# A nanobody CDR3 against the helices of RelE

The target is RelE, the toxin of a RelE/RelB toxin-antitoxin system from an unclassified Rhizobium. Its site is mostly helical, with one stretch near the N-terminus and another near the C-terminus, plus a strand residue and a loop residue. All structures and binding effects described here are computed, and none has been measured.

Target sequence: MQTVIQTQTFLVQAKRCGLSDDELQDILAVIAADPEGGDLMPGTGGARKLRHAREGHGKRGGFRTIHYFGGGDIPVFALAIYGKNDKGNISKAEQNELARILPRLADAYRQRKTRA

Starting nanobody: QVQLQESGGGLVQAGGSLTLSCAVSGLTSSNYLTGWFRQAPGKEREFVAAIDWKGGSTYYTDSVKGRFTISRDNAKNTVFLQMNSLKPEDTAVYYCAALPNGRGMFPYEEVLYDYWGQGTQVTVSS

The two are predicted to dock like this:
């Protein structure tokens, strides 16, 4: 069971998706229980895409999350969330952006844990 | 050396307007995301607005949406934040920041911005 940190981008996107508090907690619990779950996203340096069914809506109302598990020494990062109907696949440019930023998120958190 | 220089801060009455400028120099590419962040006394620094260079996409925190406008002048390598209908809650030091090759996927995350200005004080009196 890993700690999950929500990025500000994830928080903004979750609000736009209209998630209830219960729905959000369920999504975070799924990620926390299996940080290596979901599909590795090629070219991102370790981001994972995971599908979540929405209660009472079947496959049409589901969400997709992007998270990053960089090792047991840091929390899992919940990076993005979007409705299945709002966005298909992320673009190559977005994949490249993830590859650039994931190490920076990990490094920033590790530095915050250690005294300078 | 990359430098970001903010200007345009000051004291203004509630309901008033200010325009902040961020002059960007020293970057080897014009492909960068520029953001504005602010820090009120005793609070953590928070995202305000961002603009990319290629598509002109803009991003705003909810509390400023409709009141603040971010824009870019490519000829001057300058990014502007037009702040209208200012409230005392907008009082803060405002920082500009740049992320080379940023595509606006994560515009809200201050930890991801590489370069920062020194900040400019905005004070909104009631």

Both chains are numbered sequentially, without an antibody numbering scheme. Substitutions are always in the nanobody, and target residues are marked as the toxin's.

The starting design works mainly through CDR3. Y108 and E109 meet the toxin's N-terminal helix, R103, M105, L112 and D114 follow its C-terminal helix, and F106 touches both helices and the toxin's strand residue L79. Framework D62 forms a salt bridge with toxin K15. Each round is built on the best design so far and compared with it.

## CDR3 across the two helices

In round 1, N101W/E109R is predicted to be strongly deleterious, and no reliable pose emerges. N101 only grazes toxin R100, but E109 hydrogen-bonds to the backbone of toxin Q8 and T9 and to the T9 side chain. A carboxylate suits the exposed amides at the start of a helix, and arginine is probably a poor substitute.

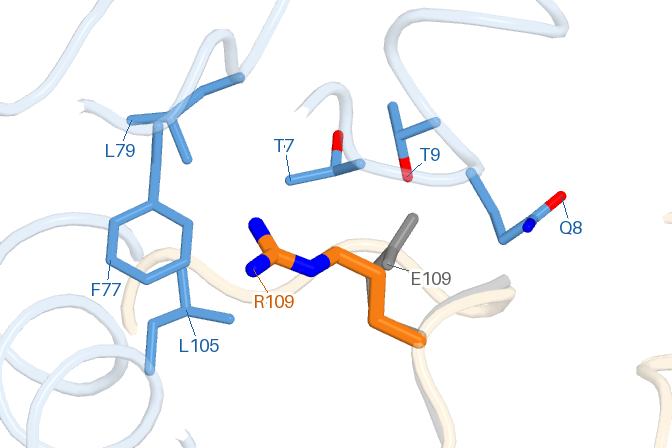
E109R, overlaid on the earlier pose near toxin T7, Q8 and T9, with the old side chain gray, the new one orange and target residues blue. These views use one predicted model apiece and draw its polar contacts as dashes; the description keeps to bonds found in a majority of the models.

Round 2 tries R103N/F106Y, which is predicted to be deleterious. Y106 keeps the phenylalanine's packing on toxin T9, L79, L98 and I101 and adds a hydrogen bond to the L79 backbone. N103, however, largely gives up the arginine's contact with toxin A93, and both it and M105 lose their backbone bonds to toxin E97. Either substitution could be responsible.

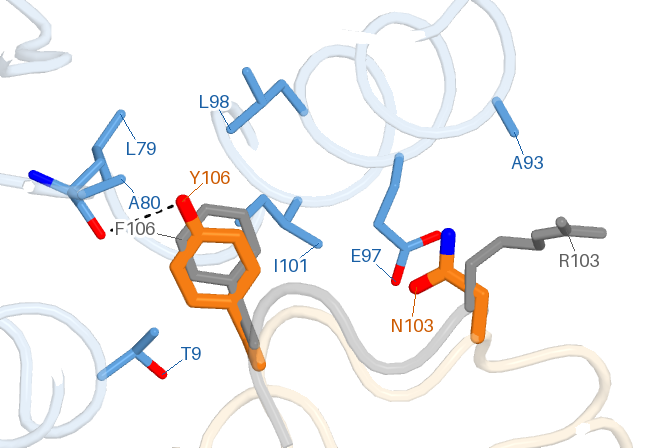
F106Y and R103N with toxin T9, L79, A93, E97, L98 and I101.

F106K/V111I, in round 3, is predicted to be severely deleterious. V111 has only marginal contact with toxin R104, L105 and A108, whereas F106 sits in a largely hydrophobic patch. Burying a lysine there plausibly explains why the complex cannot be modelled with confidence.

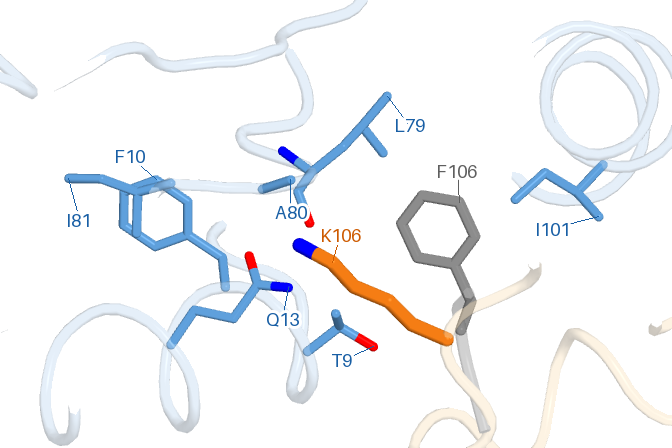
F106K overlaid on the earlier pose, beside toxin T9, L79 and I101.

Round 4 pairs Y108F/D114E, and the effect is predicted to be deleterious. F108 still packs on toxin Q8, T9 and V12, and E114 keeps the salt bridge to toxin R104. M105 loses its backbone bond to toxin E97, but the contacts at the substituted positions do not explain the result.

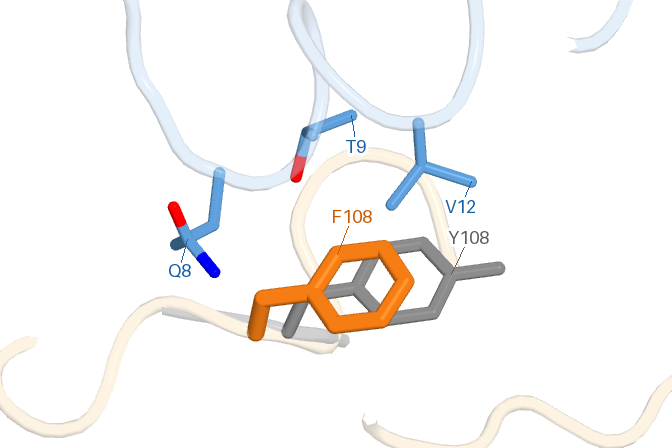
Y108F beside toxin Q8, T9 and V12.

For M105E/F106R, round 5, the prediction is strongly deleterious, with no dependable pose. M105 packs on toxin E94, E97 and L98, so a glutamate would face like charges, while arginine brings charge into the patch occupied by F106. Either could be costly.

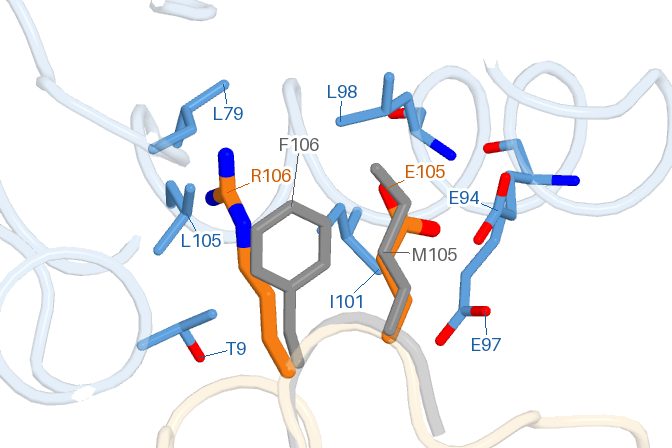
M105E and F106R overlaid on the earlier pose, among toxin L79, E94, E97, L98 and I101.

Round 6 brings N101F/Y108S, predicted to be highly deleterious. The placement becomes uncertain. N101 has little contact to lose, so the likelier problem is that serine cannot cover toxin Q8, T9 and V12 as the tyrosine ring does.

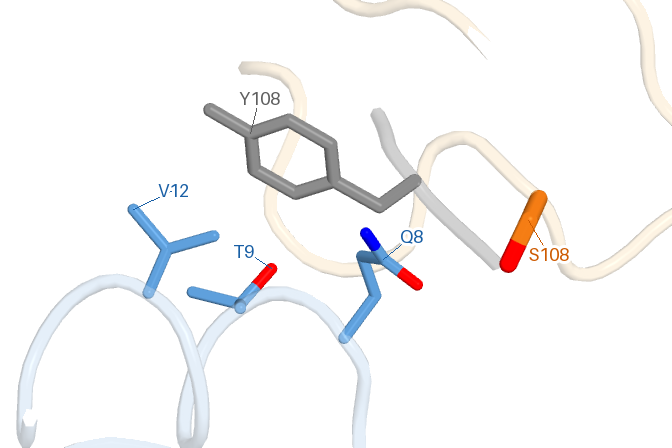
Y108S beside toxin Q8, T9 and V12.

## Contacts along toxin I101 and R104

In round 7, F106L/L112K is predicted to be strongly deleterious and yields no trustworthy complex. Both original residues pack on toxin I101, and L112 also covers toxin L105 and bonds to toxin R104 through the backbone. Shrinking one and charging the other probably weakens this shared hydrophobic surface.

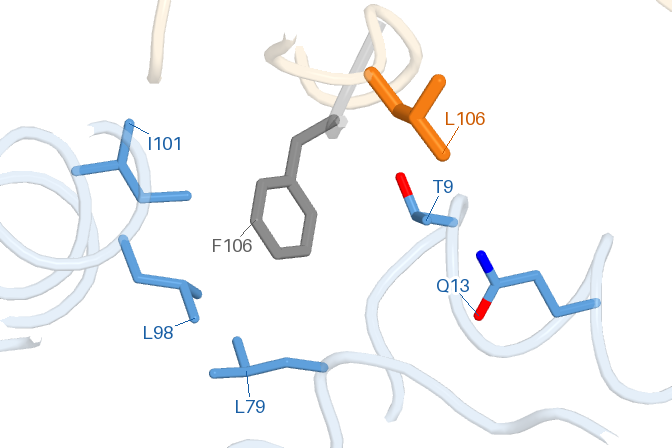
F106L overlaid on the earlier pose, near toxin T9, L79, L98 and I101.

Y108F/D114Q is predicted to be deleterious in round 8. The ring at 108 again keeps its packing, but neutral Q114 cannot form the salt bridge and scarcely reaches toxin R104. That loss may matter, although Y108F is common to this round and round 4, so the missing hydroxyl is also a suspect.

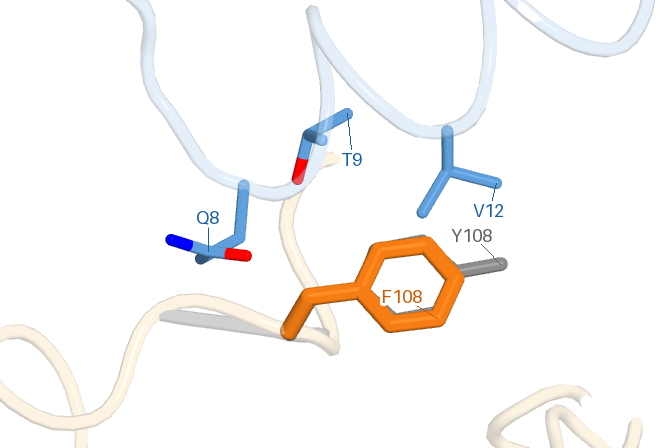
Y108F against toxin Q8, T9 and V12.

Round 9, L112A/Y113R, is predicted to be severely deleterious, with the pose unresolved. Alanine removes most of the side chain that covers toxin I101 and L105. Y113 only brushes toxin R104, but an arginine there could repel it.

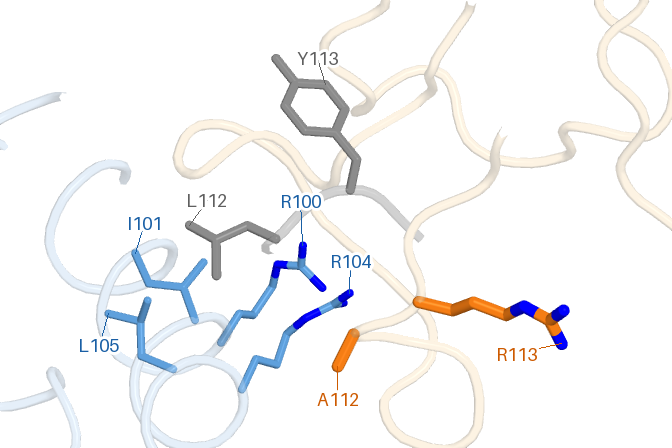
L112A and Y113R overlaid on the earlier pose, by toxin R100, I101, R104 and L105.

## The N-terminal helix and toxin E97

In round 10, L99Y/E109D is predicted to be beneficial. L99 makes only glancing contact with toxin R100 and R104, while Y99 reaches toxin E97 with a hydrogen bond. The shorter D109 gives up packing on toxin T7 but keeps the bonds to toxin Q8 and T9, as suits a residue that often caps helices. The credit cannot be divided, and both substitutions enter the best design so far.

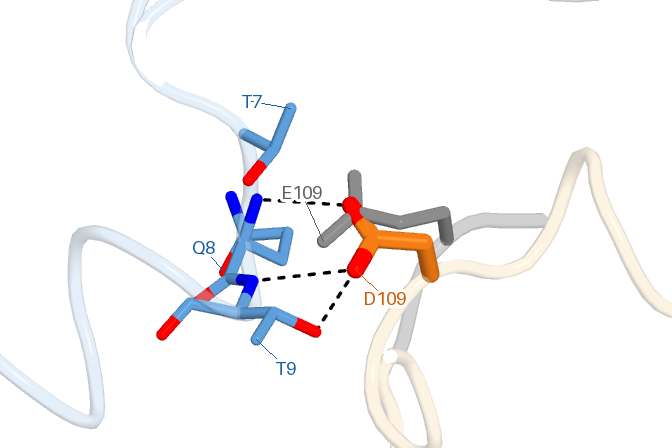
E109D beside toxin T7, Q8 and T9.

The prediction for round 11, D109L/Y113W, is strongly deleterious, and the docking is unreliable. Leucine cannot accept the hydrogen bonds that D109 takes from toxin Q8 and T9. The larger ring at 113, previously at the fringe of toxin R104, may add to the cost.

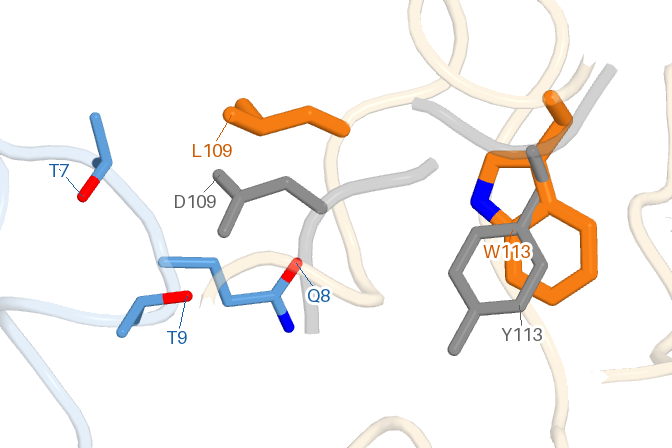
D109L and Y113W, with toxin T7, Q8 and T9.

Round 12 introduces R103T/V111I, predicted to be beneficial. By now R103 offers only a backbone bond to toxin E97. T103 keeps it, adds a side-chain bond to E97, and packs on toxin A93, E94 and E97, suggesting that a compact polar residue fits this helix face. I111 retains the valine's backbone bond to toxin R104. Both are carried forward, and isoleucine's presence here points to F106K as the trouble in round 3.

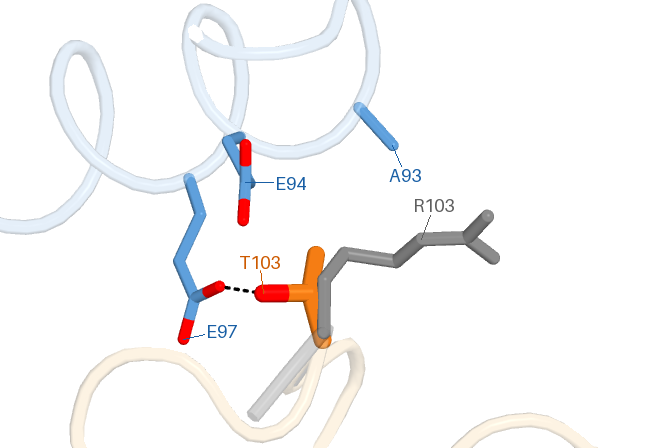
R103T beside toxin A93, E94 and E97.

N101Y/D109L, round 13, is predicted to be deleterious. Y101 stays as peripheral to toxin R100 as the asparagine was. L109 abandons toxin Q8 and T9 and lies loosely near toxin I101 and L105, and Y108 loses a hydrogen bond it has acquired to toxin R16. M105 gains a backbone bond to toxin T9 and I111 packs on toxin R104, but these apparently do not replace the helix cap.

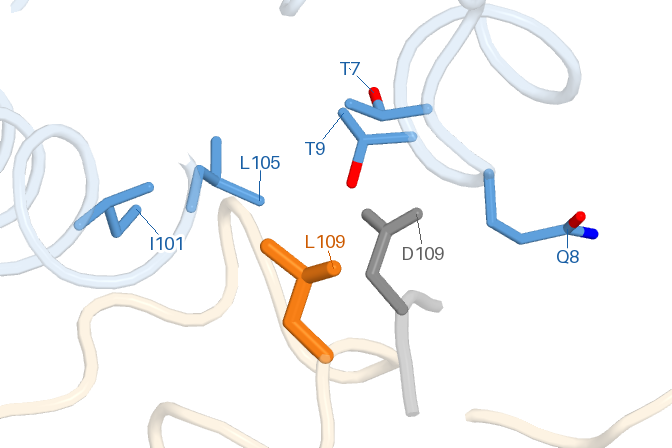
D109L with toxin T7, Q8, T9, I101 and L105.

## The loop beside toxin R100 and the aromatic contacts

Round 14 tests G102V/F106L, which is predicted to be highly deleterious and gives no credible pose. G102 lies at the edge of toxin E97 and R100, where a branched valine might strain the loop. F106L has now appeared with two different partners and the same outcome, suggesting that leucine underfills the patch around toxin L79, L98 and I101.

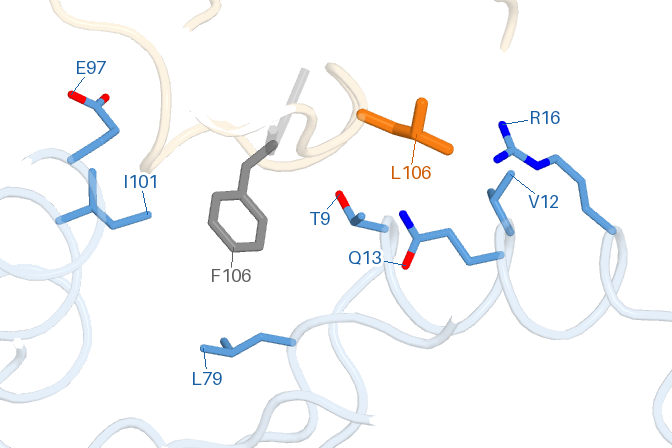
F106L near toxin T9, L79, E97 and I101.

In round 15, G102L/Y108W is predicted to be strongly deleterious. W108 keeps the packing on toxin Q8, T9 and V12 but trades the hydrogen bond to toxin R16 for simple contact. L102 hardly touches toxin E97, T103 loses its bonds to that residue, and I111 gains packing on toxin A108. The added bulk may shift the loop, though which substitution does so is unclear.

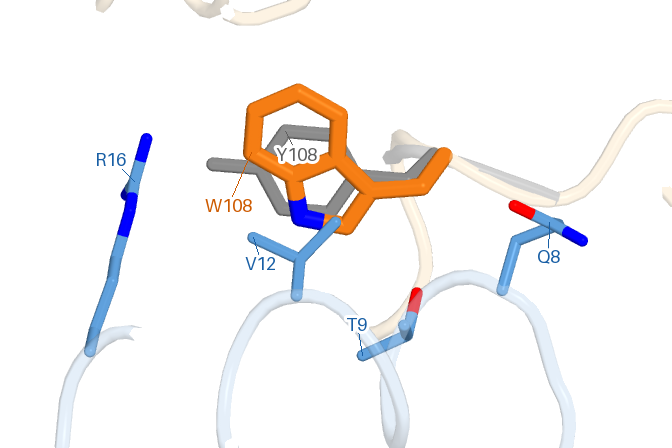
Y108W beside toxin Q8, T9, V12 and R16.

P100I/Y108N, in round 16, is predicted to be severely deleterious. I100, like the proline, barely meets toxin R100. N108 still touches toxin Q8, T9 and V12, and bonds to T9 in place of R16. These modest changes hardly account for so large an effect, which may reflect the loss of aromatic surface or of the proline's rigidity.

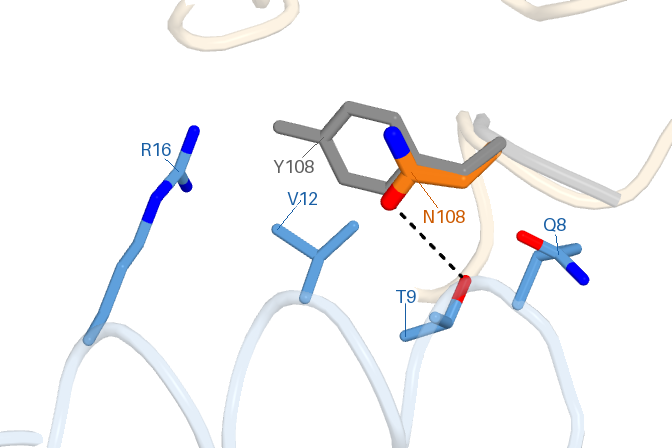
Y108N beside toxin Q8, T9, V12 and R16.

Round 17 makes N101T/G102R, and the pair is predicted to be beneficial. Where N101 only skims toxin R100, T101 hydrogen-bonds to toxin E97, while T103 lets go of that glutamate. R102 has no persistent target contact, so glycine is evidently not required there. The contacts show an exchange of partners for toxin E97 and do not fully explain the gain. Both substitutions join the best design so far.

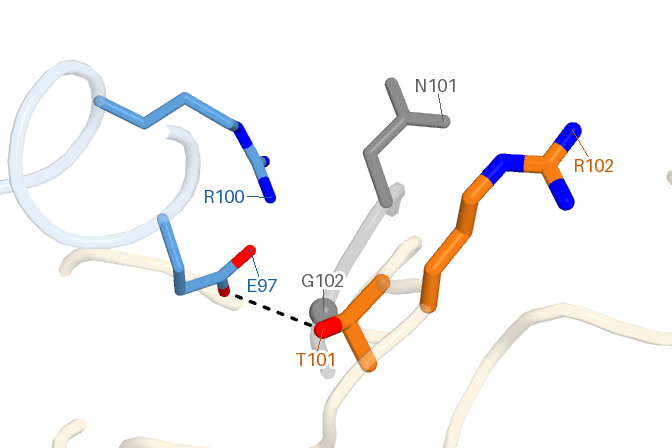
N101T and G102R beside toxin E97 and R100.

In round 18, T103K/I111E is predicted to be strongly deleterious, leaving no convincing pose. T103 packs on toxin A93 and E94, and I111 now lies against toxin I101, R104 and L105, with its backbone bond to R104. Since position 103 has already accommodated arginine, the likelier cause is a carboxylate on the hydrophobic surface under I111.

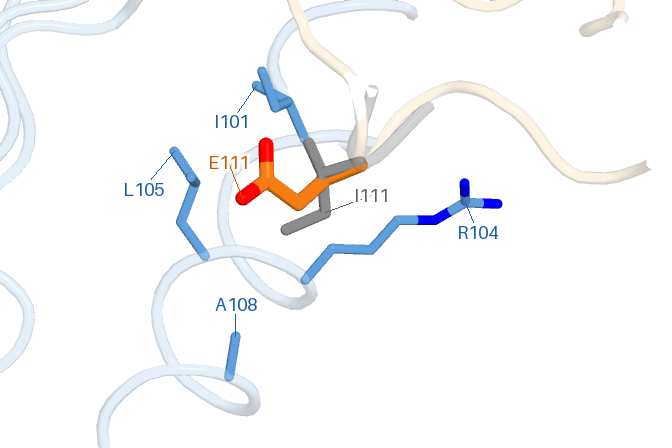
I111E overlaid on the earlier pose, by toxin I101, R104, L105 and A108.

## The whole interface

The best design overall comes from round 17 and carries L99Y/N101T/G102R/R103T/E109D/V111I. It is predicted to bind far better than the start, with a confidently modelled interface.

Final nanobody: QVQLQESGGGLVQAGGSLTLSCAVSGLTSSNYLTGWFRQAPGKEREFVAAIDWKGGSTYYTDSVKGRFTISRDNAKNTVFLQMNSLKPEDTAVYYCAAYPTRTGMFPYDEILYDYWGQGTQVTVSS

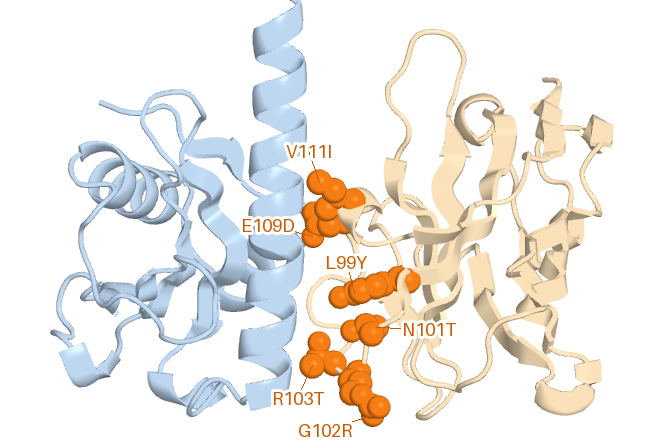
The final complex, with the target pale blue, the binder pale orange and side chains that differ from the start as orange spheres.

Because every round changes two residues, the preferences at single positions are inferences. The predictions favor a hydrophobic center, with F106 against toxin T9, L79, L98 and I101, flanked by M105, I111 and L112 along the C-terminal helix. At the N-terminal helix, they favor a carboxylate at binder position 109 to cap toxin Q8 and T9, and tyrosine at 108 to cover toxin V12 and bond to R16.

Around this center, the preferred design offers the hydroxyl-bearing Y99 and T101 to toxin E97 and a compact T103 to toxin A93 and E94. P100 makes a backbone bond to toxin R100, D114 pairs with toxin R100 and R104, and D62 pairs with toxin K15. The predictions argue against putting charge into the hydrophobic center, shrinking F106 or L112, replacing Y108, or removing the acid at 109.